Q: The target is acylphosphatase from Teredinibacter turnerae: MIRHYRVRGKVQGVSFRANTRRRARALQLRGWVQNCEDGSVEACASGDESALEEFEQWLGRGPVWARVDSVQAKTLPETLIENEQAQYLLTEFRNLLST

The starting binder is a nanobody: QVQLQESGGGLVQAGGSLRLSCTTSGFTDDNYYISWFRQAPGEEREFVGEISWTFGSTRYADSVKGRFTISRDNAKNTFYLQMNSLKTEDTAVYYCARRLVLYGDRRDERFFDPWGQGTQVTVSS

Modelled complex:
């Protein structure tokens, strides 16, 4: 299963991305997390449905200093991972550098 | 079948504003970013910014932060690049292009399909 997320609240400058990456790797999820210009955090995760449910519960809480106001989620088509470039991107969970 | 078309380019004085449009057609889903690039004569294409179709989240290149804003029309398949406080350095052909959100921050040209044909923006001093 592949899901795309947007997390709103006080979620930047509070180690949200680093803790998201750590939690995702502990759940054996693949994907990425990055900051957005409007102060939200965006993520994409692929793995077992039960692992994604745990991950989403964690996204709703966040690390100690964060305040999560909402989590939007959308399931992506499984066929997207059949693309060779997508397979490379999903080899591990990554913290993307925003500029 | 899937097509993007830019419009709204032109000549504008430094300090002025201009709004570009990217009209989309033939899309069957919304699992994409719409990204803006620009290319000045003799230069490589430069990322300007992007918006996620579903969530409306945005990101911008440092060179345009605070001056440019990307938005989406709620009722139309059109995306806008609002350019304020224009500088002569912003003179370029501006392109919009589509990229799967799954690719994250991967912005090599090969991750985009399709590209628009571009619209010229000229900022005079």
């Amino acid at each position: 299963m592949i899901r795309h997320y947007r997390v709103r609240g006080k979620v930047q400058g509070v180690s949200f991305r680093a803790n998201t990456r750590r939690r995702a790797r502990a759940l054996q999820l693949r994907g990425w997390v990055q900051n957005c210009e409007d102060g939200s955090v965006e993520a994409c995760a692929s793995g077992d449905e039960s692992a994604l449910e745990e991950f989403e519960q964690w996204l709703g809480r966040g690390p100690v200093w964060a305040r999560v106001d909402s989590v939007q989620a959308k399931t992506l088509p499984e066929t997207l991972i059949e693309n060779e470039q997508a397979q490379y991107l999903l080899t591990e969970f990554r913290n993307l550098l925003s500029t | 079948q899937v097509q993007l078309q830019e419009s709204g380019g032109g000549l504008v004085q430094a300090g002025g504003s201009l709004r570009l449009s990217c009209t989309t057609s033939g899309f069957t889903d919304d699992n994409y970013y719409i990204s803006w690039f620009r290319q000045a004569p003799g230069e490589e294409r430069e990322f300007v910014g992007e918006i996620s179709w579903t969530f409306g989240s945005t990101r911008y290149a440092d060179s345009v932060k605070g001056r440019f804003t990307i938005s989406r029309d709620n009722a139309k398949n059109t995306f806008y690049l609002q350019m304020n406080s224009l500088k002569t350095e912003d003179t370029a052909v501006y392109y919009c292009a589509r990229r799967l959100v799954l690719y994250g921050d991967r912005r090599d040209e090969r991750f985009f399909d399709p590209w628009g044909q571009g619209t010229q923006v000229t900022v005079s001093s």

A: All structures and binding outcomes here are computed, not measured.

Q: Numbering each chain sequentially, what does leucine in place of the binder's Asn31 do?

A: Asn31, in CDR1, hydrogen-bonds to target Lys74 and touches Leu76. The variant is predicted to bind far more weakly. No reliable pose emerges, but leucine's inability to make that bond may matter.

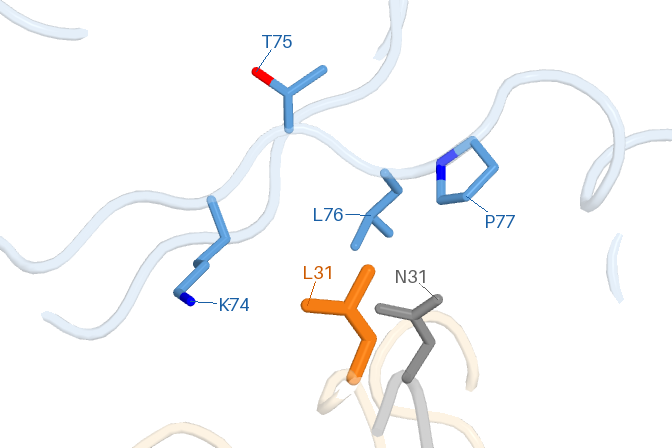
Leucine (orange) in place of Asn31 (gray), with target Lys74 and Leu76 (blue). The close-ups each come from a single predicted structure, whose polar contacts are dashed; a bond that most other predictions lack is treated as absent in the text.

Q: And methionine in place of Asp105, in CDR3?

A: Asp105 lies against target Leu96. The modelled interaction gets much weaker. Methionine meets target Gln34 and Cys36 instead, and binder Asn31 loses its bond to Lys74, suggesting a disturbance beyond CDR3.

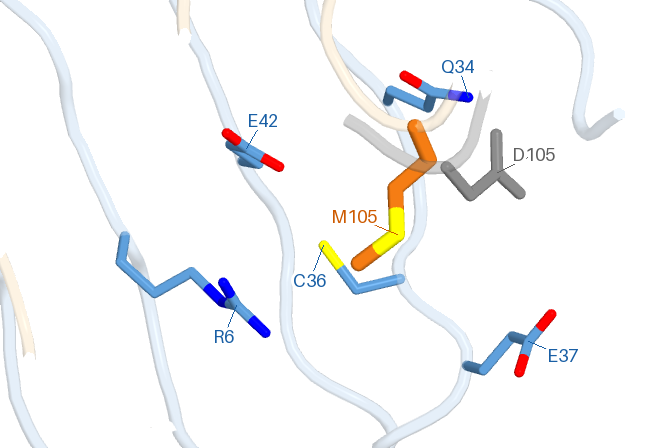
Methionine in place of Asp105, old binder overlaid on the new pose, with target Gln34 and Cys36.

Q: What about isoleucine in place of Leu102?

A: This CDR3 leucine contacts target Leu80 and Leu90, while its backbone bonds to Trp32. The swap is predicted to be damaging. Isoleucine keeps the bond but trades Leu90 for Ala86, so branching nearer the backbone may fit this nonpolar patch less well.

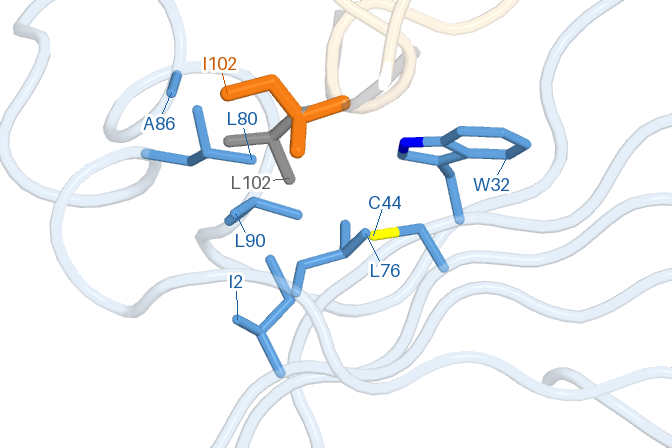
Isoleucine in place of Leu102, with target Trp32, Leu80, Ala86 and Leu90.

Q: How does arginine in place of Tyr33 fare?

A: Tyr33, in CDR1, hydrogen-bonds to target Gln34 and Glu42. Arginine is predicted to destabilize the complex severely, leaving no dependable pose. Although its charge complements Glu42, a flexible chain may be a poor substitute for a ring holding a hydroxyl in position.

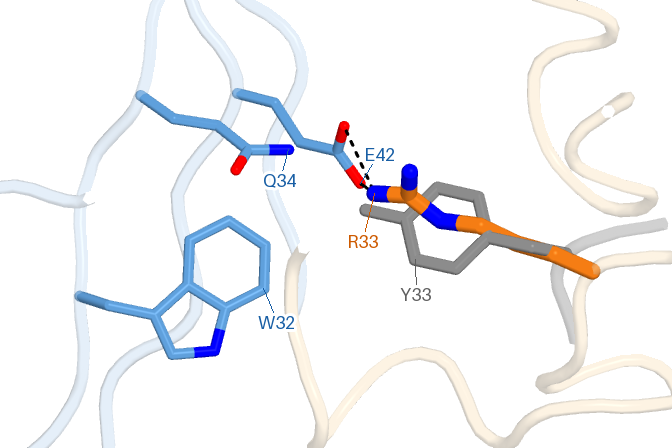
Arginine in place of Tyr33, with target Trp32, Gln34 and Glu42.

Q: Suppose a round puts tyrosine in place of Asp30, phenylalanine in place of Gly104, serine in place of Asp105 and tyrosine in place of Phe111?

A: Asp30 forms a salt bridge with target Lys74, Gly104 grazes Trp32, Gln34 and Leu96, Asp105 touches Leu96, and Phe111 meets Gln85. The combination is predicted to bind more weakly. Phe104 reaches target Leu89, Arg94 and Leu96, and Tyr111 meets Leu89, but Tyr30 and Ser105 find no stable partner. Lost polar bonds may outweigh the added packing.

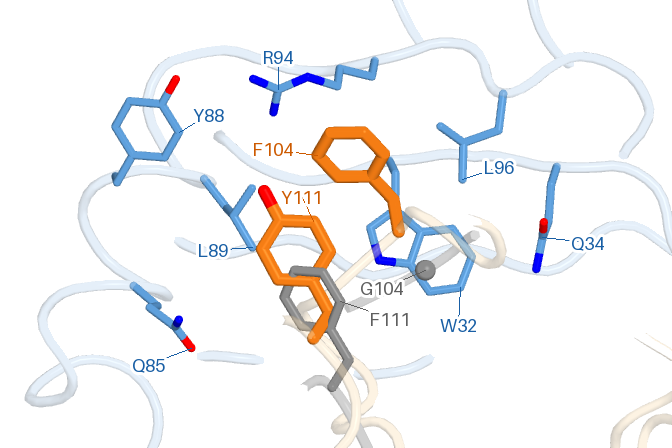
Phenylalanine in place of Gly104 and tyrosine in place of Phe111, with target Gln85, Leu89, Arg94 and Leu96.

Q: And phenylalanine in place of Leu102?

A: With the leucine against target Leu80 and Leu90 replaced, the modelled interaction gets weaker. The ring keeps those contacts and adds Ile2 and Ala86, so shape probably matters more here than touching extra residues.

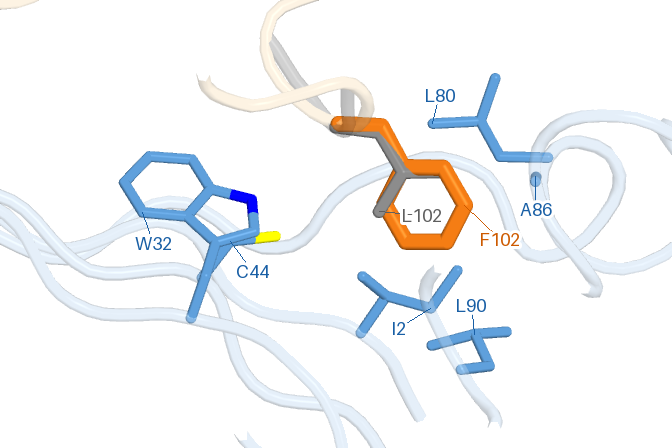
Phenylalanine in place of Leu102, with target Ile2, Leu80, Ala86 and Leu90.

Q: What of tyrosine in place of Asp30, glutamate in place of Thr54, and tryptophan in place of both Ser57 and Tyr103?

A: Asp30 and Thr54 bond to target Lys74. Ser57, in CDR2, bonds to Glu42 beside Arg6 and Cys36, while Tyr103 bonds to Asn83 and lies along Gln85, Ala86 and Leu89. The set is predicted to be highly damaging. With no trustworthy pose, the blame cannot be assigned.

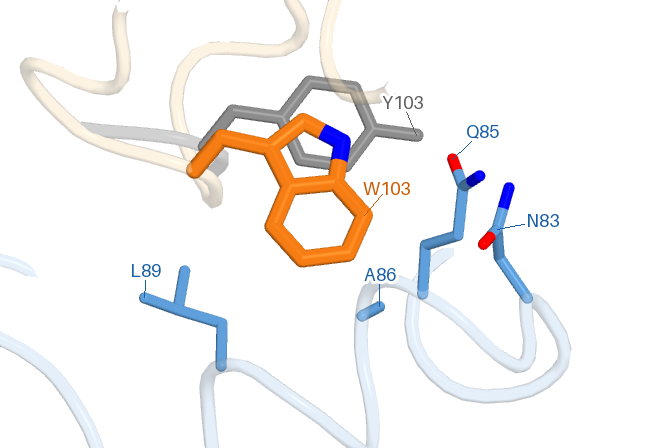
Tryptophan in place of Tyr103, with target Asn83, Gln85, Ala86 and Leu89.

Q: How about tyrosine in place of both Phe55 and Gly104, leucine in place of Val101 and threonine in place of Arg110?

A: Phe55, in CDR2, covers target His4, Tyr5, Arg6, Gln72 and Ala73. Val101 touches His4, Gly104 skims Trp32, Gln34 and Leu96, and Arg110 brushes Gln85. This design is predicted to bind more tightly and replaces the start as the current lead.

Tyr55 hydrogen-bonds to target His4, Leu101 reaches Leu76, and Thr110 bonds to Gln85. Tyr104 settles against Trp32, Leu89 and Leu96, bonding to Arg94 and, through its backbone, Gln34. The pose shifts, and binder Asp30 and Asn31 lose their bonds to Lys74. Filled space and new hydrogen bonds plausibly compensate, though this round isolates no swap.

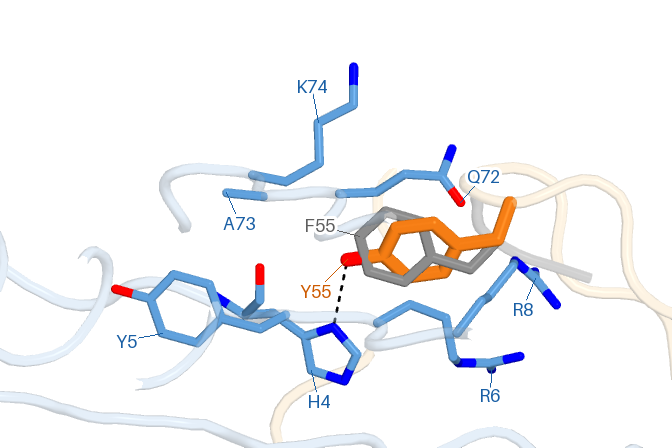
Tyrosine in place of Phe55, with target His4, Arg6 and Gln72.

Q: What does leucine in place of Asn31 do on this background?

A: Asn31 now only rests against target Leu76. The swap is predicted to stabilize the complex and joins the current lead. Leucine contacts both Lys74 and Leu76. Unlike in the first round, there is no hydrogen bond to sacrifice, which may explain the reversal.

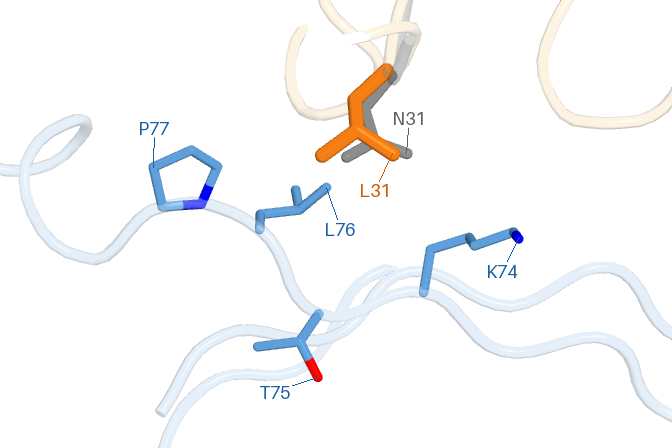
Leucine in place of Asn31, with target Lys74 and Leu76.

Q: Next, phenylalanine in place of Tyr33, proline in place of Tyr55, tyrosine in place of Leu102 and glutamate in place of Arg107?

A: Tyr33 now bonds to target Arg6 and Glu42, and Tyr55 to His4. Leu102 sits among Leu80, Ala86, Leu89 and Leu90, while Arg107 hardly reaches Thr99. The modelled interaction gets far weaker, and the pose is uncertain. Removing the bonding hydroxyls could contribute, but the effects cannot be separated.

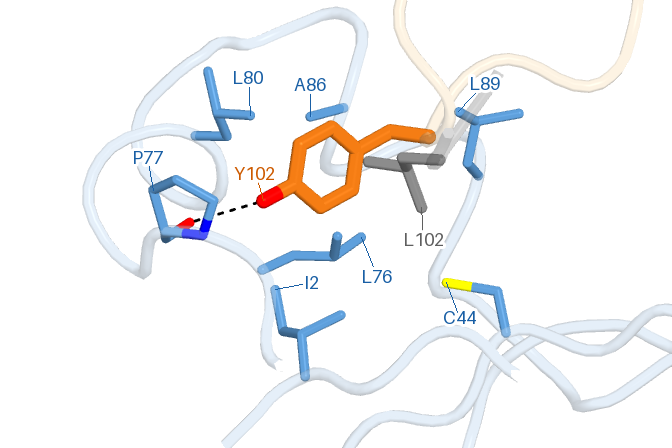
Tyrosine in place of Leu102, with target Leu80, Ala86 and Leu89.

Q: And asparagine in place of Leu31, lysine in place of Tyr33, and methionine in place of both Leu101 and Leu102?

A: Leu31 touches target Lys74 and Leu76, Tyr33 bonds to Arg6 and Glu42, Leu101 meets His4 and Leu76, and Leu102 occupies the nonpolar patch. Together the swaps are predicted to destabilize the complex greatly. No credible pose results; perhaps flexible chains cannot reproduce the fit.

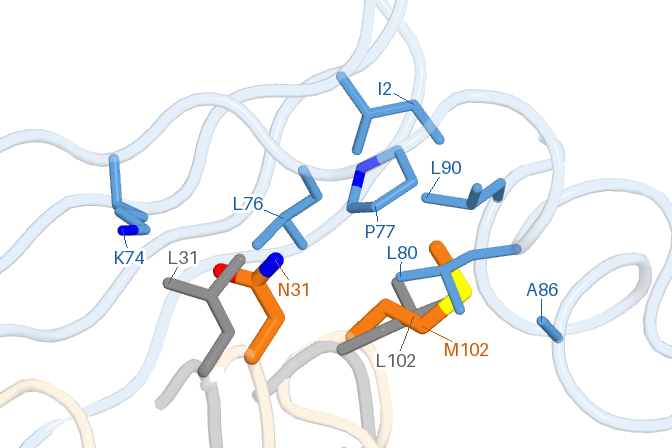
Methionine in place of Leu102 and asparagine in place of Leu31, with target Lys74, Leu76, Leu80 and Leu90.

Q: What happens with alanine in place of Leu102?

A: Leucine contacts the target's helical Leu80, Ala86, Leu89 and Leu90. The alanine variant is predicted to bind more weakly. Only the backbone bond to Trp32 survives at this position, suggesting that the side chain's packing matters.

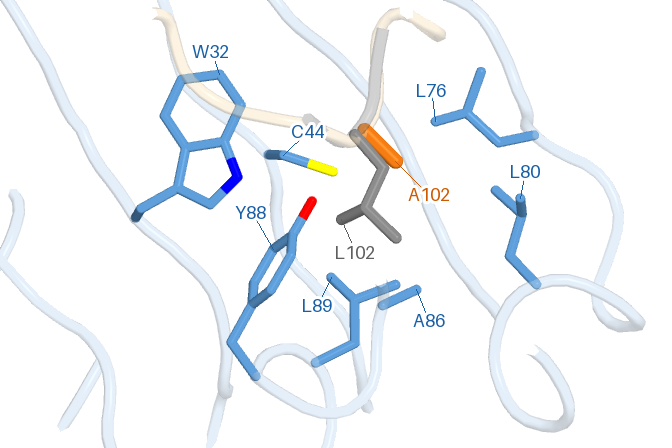
Alanine in place of Leu102, with target Trp32, Leu80, Ala86 and Leu89.

Q: And glycine in place of Tyr104?

A: Tyr104 lies against target Trp32, Leu89 and Leu96 and bonds to Arg94 and Gln34. Reverting it is predicted to be damaging. Glycine makes only glancing contact, which supports a contribution from this tyrosine to the earlier combined gain.

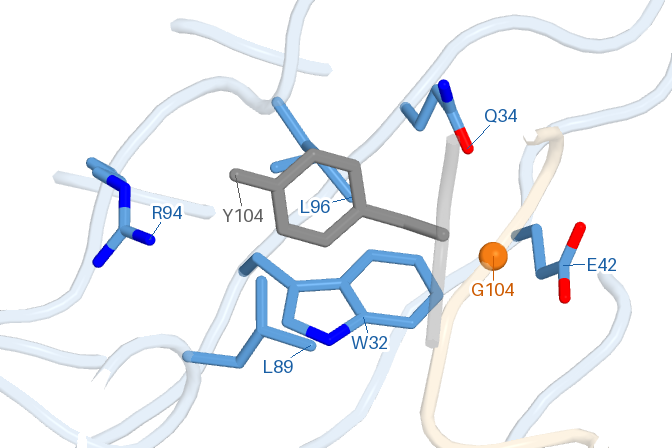
Glycine in place of Tyr104, with target Trp32, Leu89, Arg94 and Leu96.

Q: How does glutamate in place of Leu102 turn out?

A: Leucine occupies the patch around target Leu80 and Leu90. With glutamate, the modelled interaction gets much weaker. It touches Leu76, Leu80, Tyr88 and Leu89 and adds a backbone bond to Tyr88, but placing a charge among nonpolar residues probably costs far more.

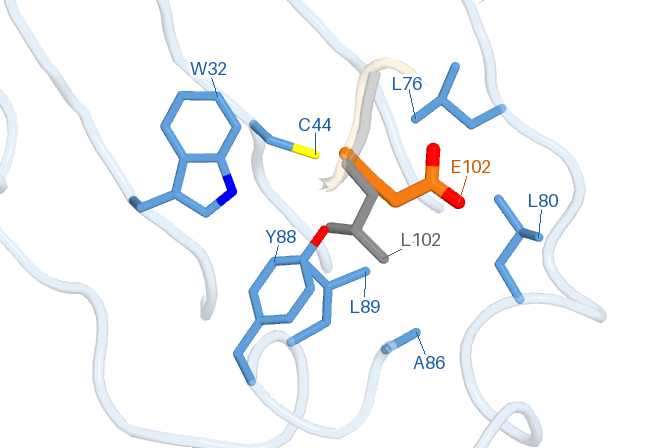
Glutamate in place of Leu102, with target Leu76, Leu80, Tyr88 and Leu89.

Q: What about methionine in place of Phe111?

A: Phe111, in CDR3, touches target Gln85 and Leu89. The swap is predicted to be tolerated, with little change, and is not carried forward. Methionine retains the Leu89 contact, which may be enough.

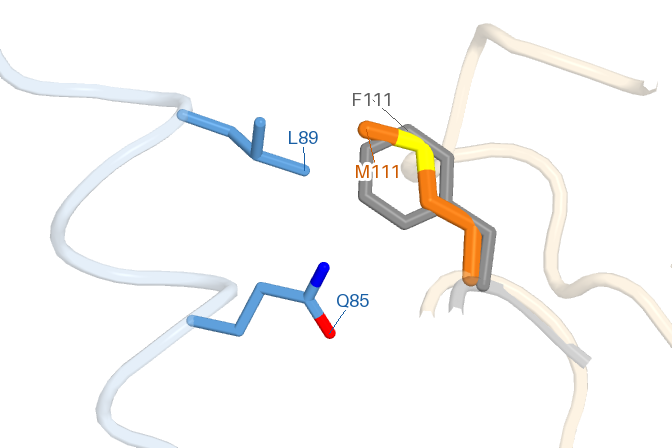
Methionine in place of Phe111, with target Gln85 and Leu89.

Q: And valine in place of Ser52?

A: Ser52, in CDR2, has no lasting contact with the target. Valine is predicted to be advantageous and enters the current lead. It only brushes target Arg6, which explains little. Binder Ser57 gains a hydrogen bond to target Asp38, so the effect may be indirect.

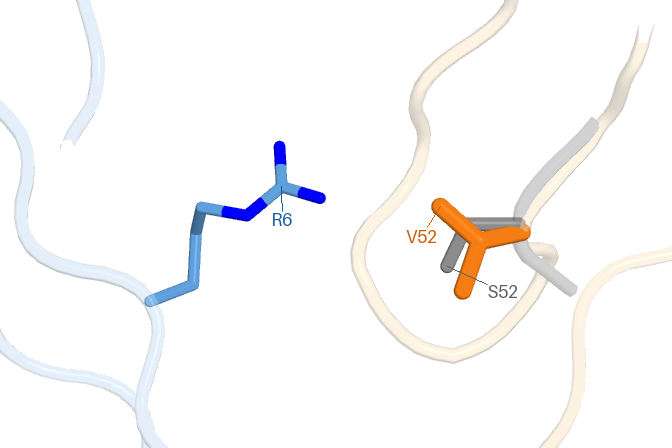
Valine in place of Ser52, with target Arg6.

Q: Which design comes out best overall?

A: The one carrying Leu31, Val52, Tyr55, Leu101, Tyr104 and Thr110, which is predicted to bind far more tightly than the start, with a confidently modelled interface.

Its sequence is: QVQLQESGGGLVQAGGSLRLSCTTSGFTDDLYYISWFRQAPGEEREFVGEIVWTYGSTRYADSVKGRFTISRDNAKNTFYLQMNSLKTEDTAVYYCARRLLLYYDRRDETFFDPWGQGTQVTVSS

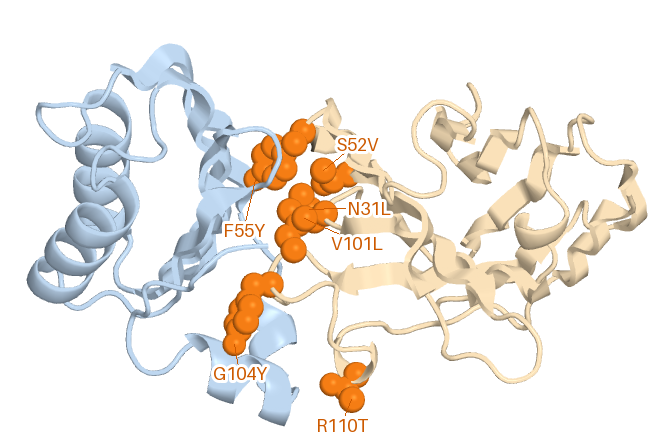
The whole final complex, target pale blue and binder pale orange, with side chains that differ from the start as orange spheres.

Q: What does this target want from a binder?

A: The predictions favor a CDR3 with leucine at 102 against the target's nonpolar helical patch, and tyrosine at 104 covering target Trp32, Leu89 and Leu96 while bonding to Arg94. Along the target's strands, they favor binder Tyr33 bonding to Arg6 and Glu42. Binder Tyr55, Leu101 and Thr110 are supported only as part of a group, and Ser57 and Tyr103 supply hydrogen bonds but are never varied alone. Valine is favored at 52, leucine at 31 only in the shifted pose, and 111 accepts phenylalanine or methionine.

The predictions argue against alanine, isoleucine, phenylalanine and especially glutamate at 102 and, at least in the starting design, against arginine at 33 and methionine at 105.